Point mutations in a minibinder against a DUF177 domain-containing protein

The target is a DUF177 domain-containing protein from the Bacteria candidate phyla, or possibly one domain of it: MVKDLFLTLEELKELDSYSEDFDSETIGLDEIPITGGRITLTITKGELFIFQGRISFTARLVCARCGEEFEQEFDEEFHREYIFGRDPYDSLPQVELRRQDLDRVYFQDIGIDLKGAIREAVITAIPMAPHCREDCRGVCPICGKNLNYGDCSCPKEGGGGWLEEFLKNKRSD

The starting design is a 77-residue minibinder: NIFKSIFSFLKKLYKMASSSVLKTLIKKYMRKIKALEFQYRRNRGNRRQQRLTVLQAESYIDKVIRLYRRERRRRRQ

Co-folded model of the target and the binder:
Amino acid sequence: MVKDLFLTLEELKELDSYSEDFDSETIGLDEIPITGGRITLTITKGELFIFQGRISFTARLVCARCGEEFEQEFDEEFHREYIFGRDPYDSLPQVELRRQDLDRVYFQDIGIDLKGAIREAVITAIPMAPHCREDCRGVCPICGKNLNYGDCSCPKEGGGGWLEEFLKNKRSD
Amino acid sequence: NIFKSIFSFLKKLYKMASSSVLKTLIKKYMRKIKALEFQYRRNRGNRRQQRLTVLQAESYIDKVIRLYRRERRRRRQ
């Protein structure tokens, strides 16, 4: 199945909504396995084209605390404003950007390719330190044991206590 | 180190930017770059996760550059 994720200017003028599936291959994101991707948009037309809706997907991630692979579902707000024409700021020496400028894109082509915007939304929606669960204990910094499966006997960091504990255990044998 | 280079570049852009919304965004992203560097170092041996941190850092700087170009004076050729 070929997924284009491209809306022509004619389609933009005719459509009130847009829905399409995507995955890692569709949006050119080889680094992160994405499945079950779907974007669902309302298109408001006026002086500009306002895309408002939801982007959802499942990503296979590695827990930043314990290193285990897990899957996480995402459902995020998606908002973009597209204006056909030349950016009026191009002709000004300097401007004060406003909050609304942060999501505004000018285009002069025959349509809008959503692949880049979807890719950006996916990448920025994933937290920089994903956790398999909120209370993940992570790994021991000394031996690397996954503490979610039990405690380790490594000495605590930052003190000489590990030597004392080592000597205590050695003598008790 | 790509994260140190990105951080230094954002610091320079912060000084050059004039819009308060852009300055606020750059400052937010500078903190995120520091956190991403930490995560990158913690993910030795996990290429997929390390590449994710690079992609996220690049996404942040690309947005800042795009907005800065809209703000700053253009040179005529």

The binder's third helix runs across the site, meeting hydrophobic target residues such as Ile32, Ile123 and Ile126 and acidic ones such as Asp87, Asp103 and Glu120. Its second helix lies against target Met128, while the segment around Ser18 and the C-terminal end meet the target loop from Pro93 to Arg98.

All structures and effects on binding described here are computed, not measured. Each mutant is made from, and compared with, the best design so far, called the template. Mutations are always in the binder.

Mutant 1. The predicted effect of lysine 32 to tyrosine with glutamate 71 to tryptophan is to weaken binding greatly. In the template, Lys32 lies against target Met128, and Glu71 touches target Leu97 while its backbone hydrogen-bonds to that of target Val95. The mutant has no reliably modelled position on the target. Either aromatic ring might crowd its neighbours, and the pair is discarded.

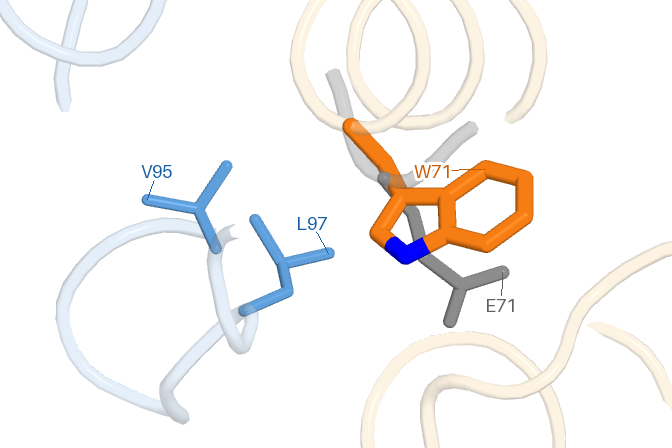
Glutamate 71 to tryptophan near target Val95 and Leu97, with the old side chain in gray, the new one in orange and target residues in blue. These views use one predicted model apiece and draw its polar contacts as dashes; some don't hold up in repeat predictions, and the text doesn't count them.

Mutant 2. Consider serine 18 to methionine with glutamate 71 to serine. The pair is predicted to hurt binding badly. Ser18, in a loop, hydrogen-bonds to target Gln94, and methionine lacks its hydroxyl. Serine at 71 could still make the backbone bond but offers target Leu97 less surface. With no convincing complex to inspect, the two effects cannot be separated, and the template stays.

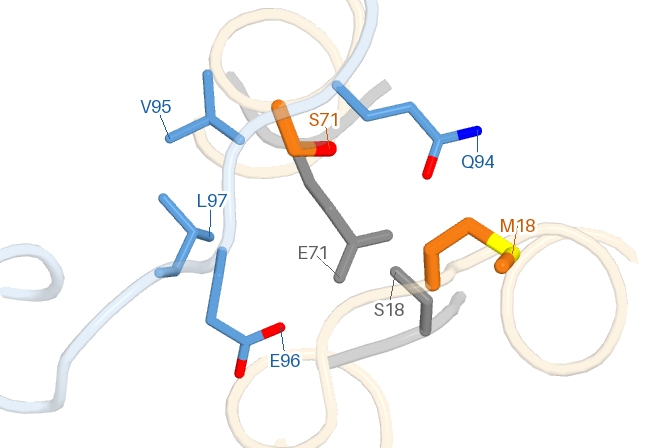
Glutamate 71 to serine and serine 18 to methionine beside target Gln94, Val95, Glu96 and Leu97.

Mutant 3. Incorporating glutamine 56 to alanine and arginine 70 to asparagine is expected to reduce affinity sharply. On the third helix, Gln56 hydrogen-bonds to the backbone of target Ile123 and Ile126. Arg70 forms a salt bridge with target Asp87, lies against target Tyr89 and Tyr106, and bonds to the backbone of target Asp101. Alanine has no polar side chain and asparagine lacks arginine's reach and charge, so either could explain why no dependable pose emerges. Neither is kept.

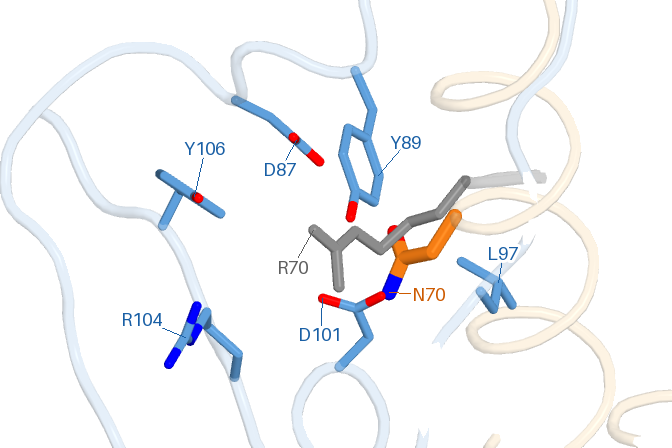
Arginine 70 to asparagine, laid onto the template's pose, near target Asp87, Tyr89, Asp101 and Tyr106.

Mutant 4. For the mutant with glutamine 56 to leucine and lysine 63 to glutamate, predicted binding deteriorates severely. Leucine cannot donate glutamine's hydrogen bonds to the target backbone. Lys63 pairs with target Asp103, so glutamate would replace attraction with repulsion. Both are plausible causes, but the docking is too uncertain to confirm either, and the template stands.

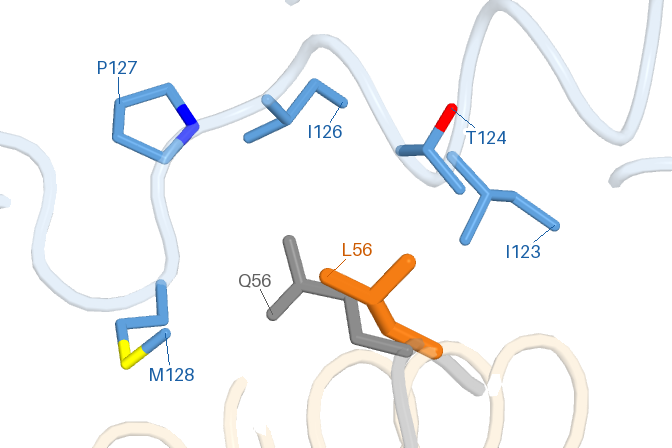
Glutamine 56 to leucine, laid onto the template's pose, near target Ile123, Ile126 and Met128.

Mutant 5. Once arginine 48 to valine and arginine 70 to asparagine are introduced, the design is predicted to be a far weaker binder. Arg48, early in the third helix, touches target Pro33 and forms a salt bridge with target Glu69. The mutant thus loses a positive charge facing an acidic target residue at each end of the helix, which may be why it finds no settled placement. It is set aside.

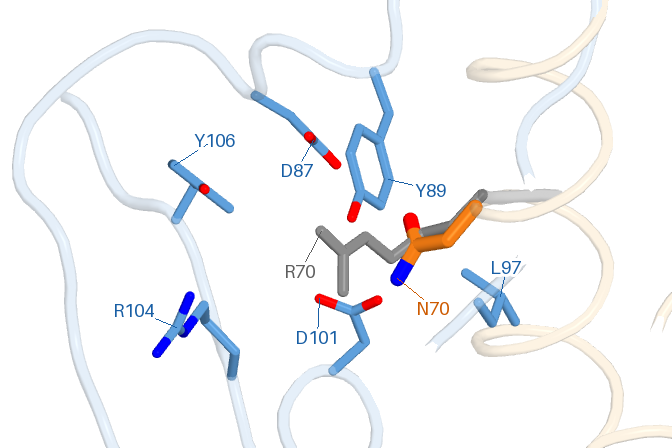
Arginine 70 to asparagine, overlaid on the template's pose, with target Asp87, Tyr89, Arg104 and Tyr106.

Mutant 6. What leucine 52 to methionine with arginine 74 to threonine does to predicted binding is weaken it. Leu52 nestles against target Ile32 and Ile126, whereas Arg74, in the tail, only grazes target Pro93. Flexible methionine may fill the hydrophobic patch less well than branched leucine, though the pose is uncertain and the tail mutation may contribute. The template is retained.

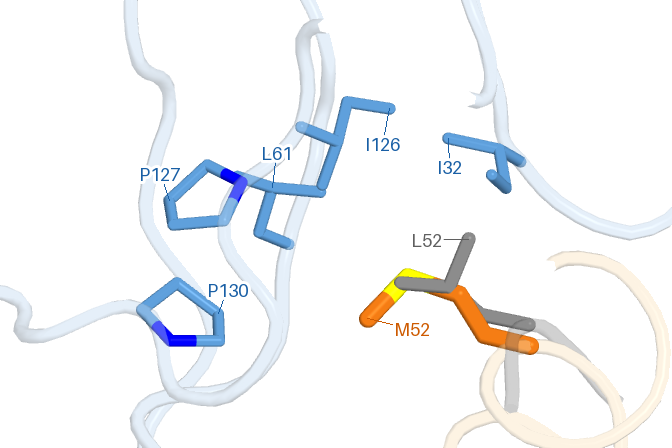
Leucine 52 to methionine among target Ile32, Leu61, Ile126 and Pro130.

Mutant 7. Take glutamine 56 to lysine on its own. It is predicted to hurt binding, and no trustworthy complex results. Like glutamine, lysine could in principle donate hydrogen bonds to the backbone of target Ile123 and Ile126, so the template's contacts do not explain the decline. This mutant is not adopted.

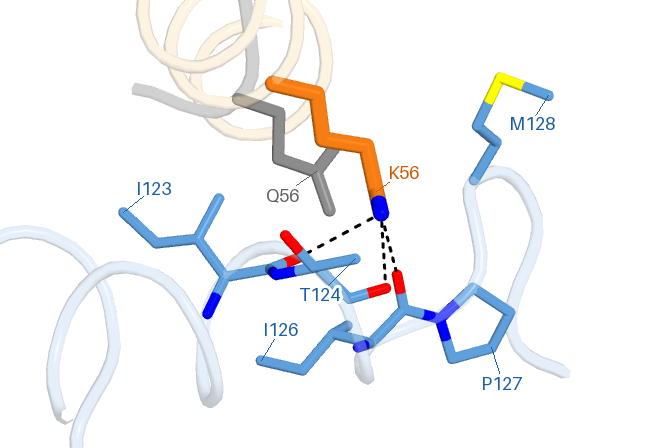
Glutamine 56 to lysine near target Ile123, Thr124 and Ile126.

Mutant 8. Incorporating leucine 36 to methionine and leucine 55 to phenylalanine is expected to lower affinity greatly. Leu36, on the second helix, rests on target Met128, and Leu55, on the third, rests on target Glu31 and Ile123. Both replacements remain hydrophobic, which suggests that shape matters at one position or both. The mutant cannot be placed with confidence and is dropped.

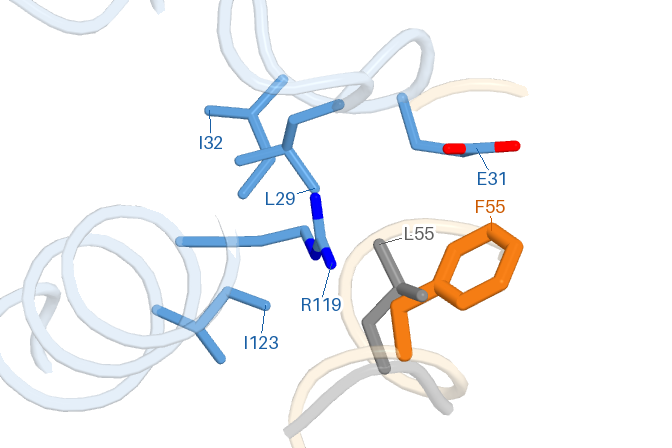
Leucine 55 to phenylalanine near target Leu29, Glu31, Ile32 and Ile123.

Mutant 9. For the serine 18 to phenylalanine mutant, predicted binding improves. The hydrogen bond to target Gln94 gives way to a ring lying along target Gln94, Val95 and Glu96, and neighbouring Ser19 gains a bond to the backbone of target Val95. The broader contact with this loop apparently outweighs the loss of second-helix contacts with target Arg98, Met128 and Ala129. This mutant becomes the template.

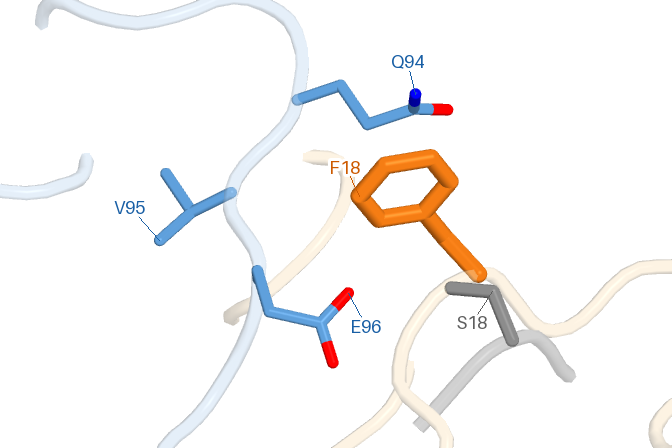
Serine 18 to phenylalanine beside target Gln94, Val95 and Glu96.

Mutant 10. Once glutamate 71 to leucine is introduced, the design is a much weaker binder in prediction, with no reliable pose. Leucine should permit both the backbone bond to target Val95 and packing against target Leu97, so these contacts do not account for the result. Together with the tryptophan and serine mutants, it suggests a role for glutamate's charge or shape. Glu71 stays.

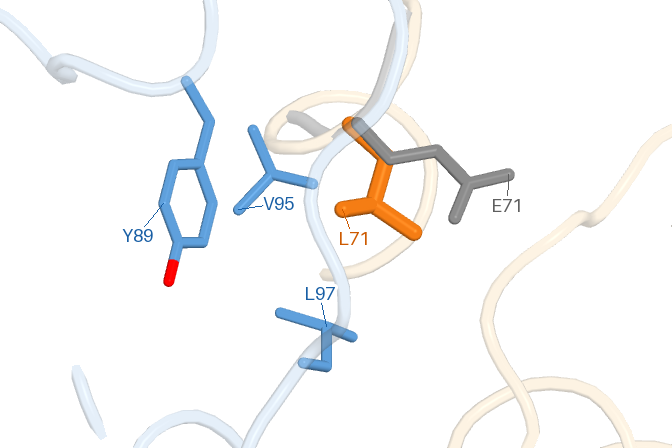
Glutamate 71 to leucine near target Tyr89, Val95 and Leu97.

Mutant 11. The computed effect of leucine 55 to phenylalanine with arginine 73 to alanine is to weaken binding. Phe55 still touches target Glu31 but loses target Ile123, and nearby Gln56 loses its bond to that residue's backbone. In the current template Arg73 forms a salt bridge with target Asp90, whereas alanine merely brushes that region. Binder Arg66 gains a salt bridge with target Glu120, but this seems not to compensate. Neither mutation is kept.

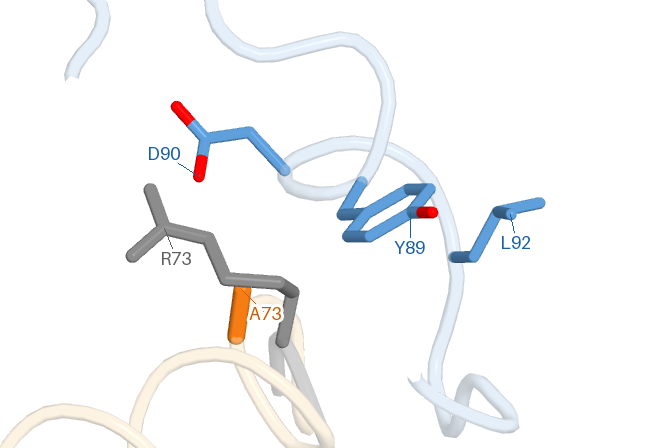
Arginine 73 to alanine near target Tyr89, Asp90 and Leu92.

Mutant 12. Consider leucine 55 to glutamine with arginine 73 to asparagine. The pair is predicted to hurt binding severely, leaving the pose unresolved. Glutamine would put a polar amide against target Ile123, and neutral asparagine cannot form a salt bridge with target Asp90. The same two positions change as in mutant 11, so their contributions remain entangled. The template is unchanged.

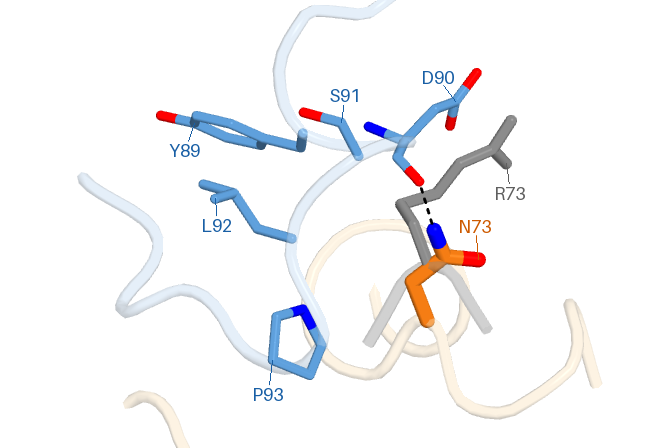
Arginine 73 to asparagine near target Tyr89, Asp90 and Pro93.

Mutant 13. Incorporating glutamine 49 to leucine and glutamine 56 to lysine is expected to boost affinity. Gln49 touches target Pro130, while Leu49 instead meets target Val62 and Ala64, a natural hydrophobic match. Lys56 preserves the bonds to the backbone of target Ile123 and Ile126 and adds contact with target Met128. Close by, binder Leu52 trades target Ile32 for Pro130, and binder Leu55 picks up target Ile32. Since Lys56 alone was unfavorable in mutant 7, its acceptance may depend on Leu49, Phe18 or both. Both mutations join the template.

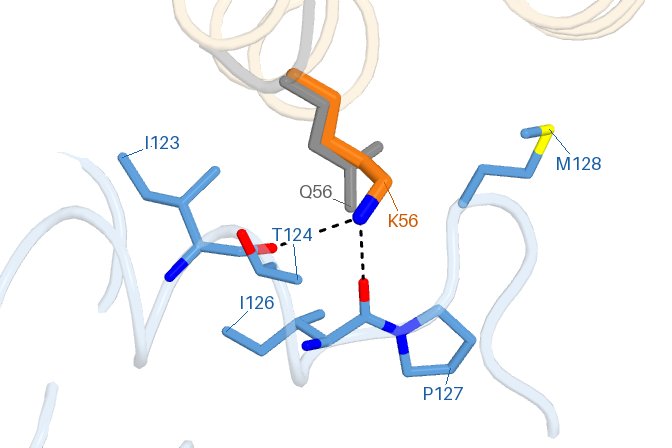
Glutamine 56 to lysine with target Ile123, Ile126 and Met128.

Mutant 14. For the mutant with lysine 56 to proline and arginine 70 to glutamine, predicted binding deteriorates greatly. Proline has no hydrogen-bond donor and tends to disrupt a helix. Glutamine removes the charge with which Arg70 now engages target Asp87 and Asp101. Either could account for the lack of a credible complex, and both are rejected.

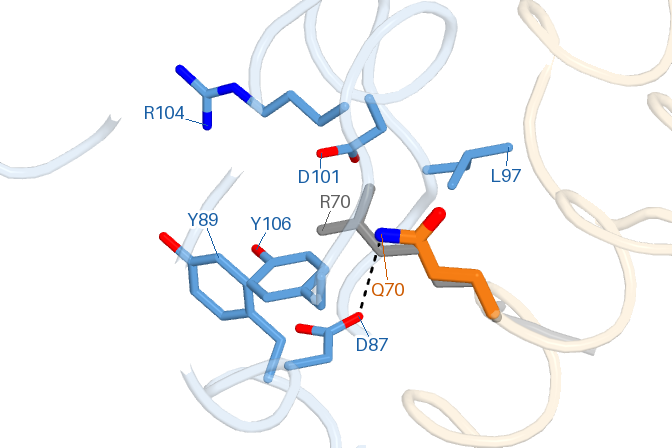
Arginine 70 to glutamine near target Asp87, Tyr89, Asp101 and Tyr106.

Mutant 15. Once serine 19 to methionine is introduced, the design is predicted to bind far more weakly. Ser19, just before the second helix, sits against target Glu96 and Leu97 and hydrogen-bonds to the backbone of target Val95 and Leu97. No firm pose is found, probably because methionine lacks the hydroxyl and is too large for so close an approach. Ser19 is kept.

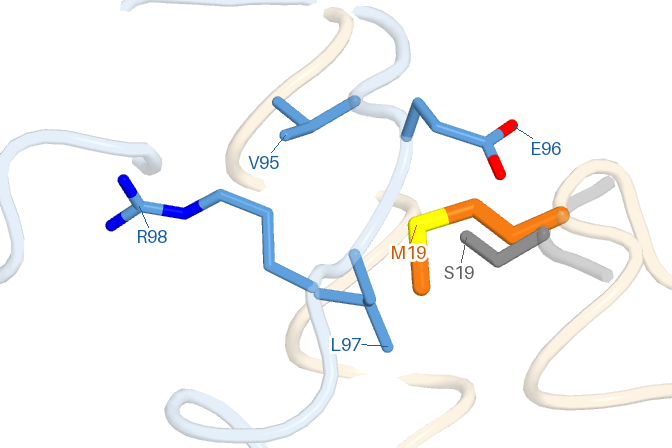
Serine 19 to methionine, laid onto the template's pose, beside target Val95, Glu96, Leu97 and Arg98.

Mutant 16. What lysine 63 to arginine with arginine 72 to asparagine does to predicted binding is strengthen it. Arg63 maintains the salt bridge with target Asp103 and adds a hydrogen bond to the backbone of target Leu102, as its broad guanidinium group allows. Asn72 bonds to target Gln94, just as Arg72 does. Elsewhere, binder Val21 and Leu55 gain contacts with target Arg98 and Leu29 respectively, while bonds to target Val95 and Glu96 from binder Ser19 and Ser20 lapse. Neither mutation is tested alone, and both enter the template.

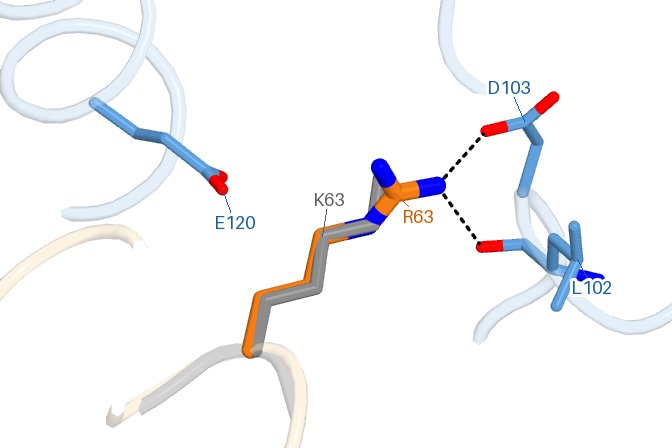
Lysine 63 to arginine near target Leu102, Asp103 and Glu120.

Mutant 17. Take glutamine 39 to leucine with arginine 42 to lysine, both on the second helix. The pair leaves predicted binding about the same. Leu39 extends glutamine's contact with target Met128 to target Ala129, and neither residue at 42 touches the target consistently. Binder Lys32 regains target Met128, but binder Leu52 loses it and Arg63 loses its bond to target Leu102. Gains and losses appear to cancel, so the template stays.

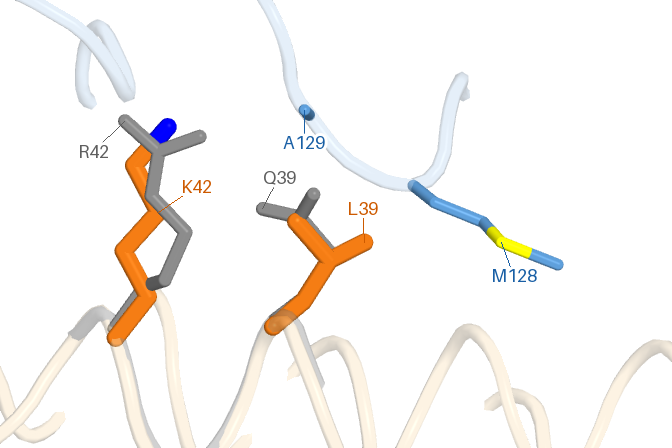
Glutamine 39 to leucine and arginine 42 to lysine, with target Met128 and Ala129.

The best design is mutant 16, which carries Phe18, Leu49, Lys56, Arg63 and Asn72. It has a confidently modelled interface and is predicted to bind far better than the starting design.

Its sequence is: NIFKSIFSFLKKLYKMAFSSVLKTLIKKYMRKIKALEFQYRRNRGNRRLQRLTVLKAESYIDRVIRLYRRENRRRRQ

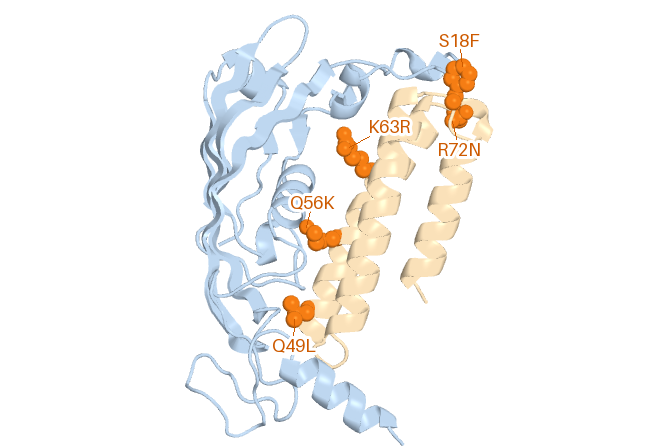
The final complex, with the target in pale blue, the binder in pale orange and side chains that differ from the start as orange spheres.

Against this target, the predictions favor a helix that combines hydrophobic packing with long, positively charged side chains. Leucines at binder positions 49, 52 and 55 cover target Val62, Ala64, Ile126, Ile32 and Ile123. Position 56 supplies a hydrogen-bond donor to the target backbone, with lysine favored only alongside Leu49 and Phe18. Arginines at binder positions 48, 63, 66 and 70 pair with target Glu69, Asp103, Glu120 and Asp87 respectively, and binder Arg73 lies against target Asp90. Along the target loop from Gln94 to Leu97, the binder does best with an aromatic ring at 18, a small serine at 19 and glutamate at 71.

The clearest mutations to avoid, each tested alone, are methionine at 19 and leucine at 71. Evidence from paired mutations also argues against removing positive charge at 48, 70 or 73, reversing it at 63, losing the donor at 56, and replacing the leucines at 52 and 55.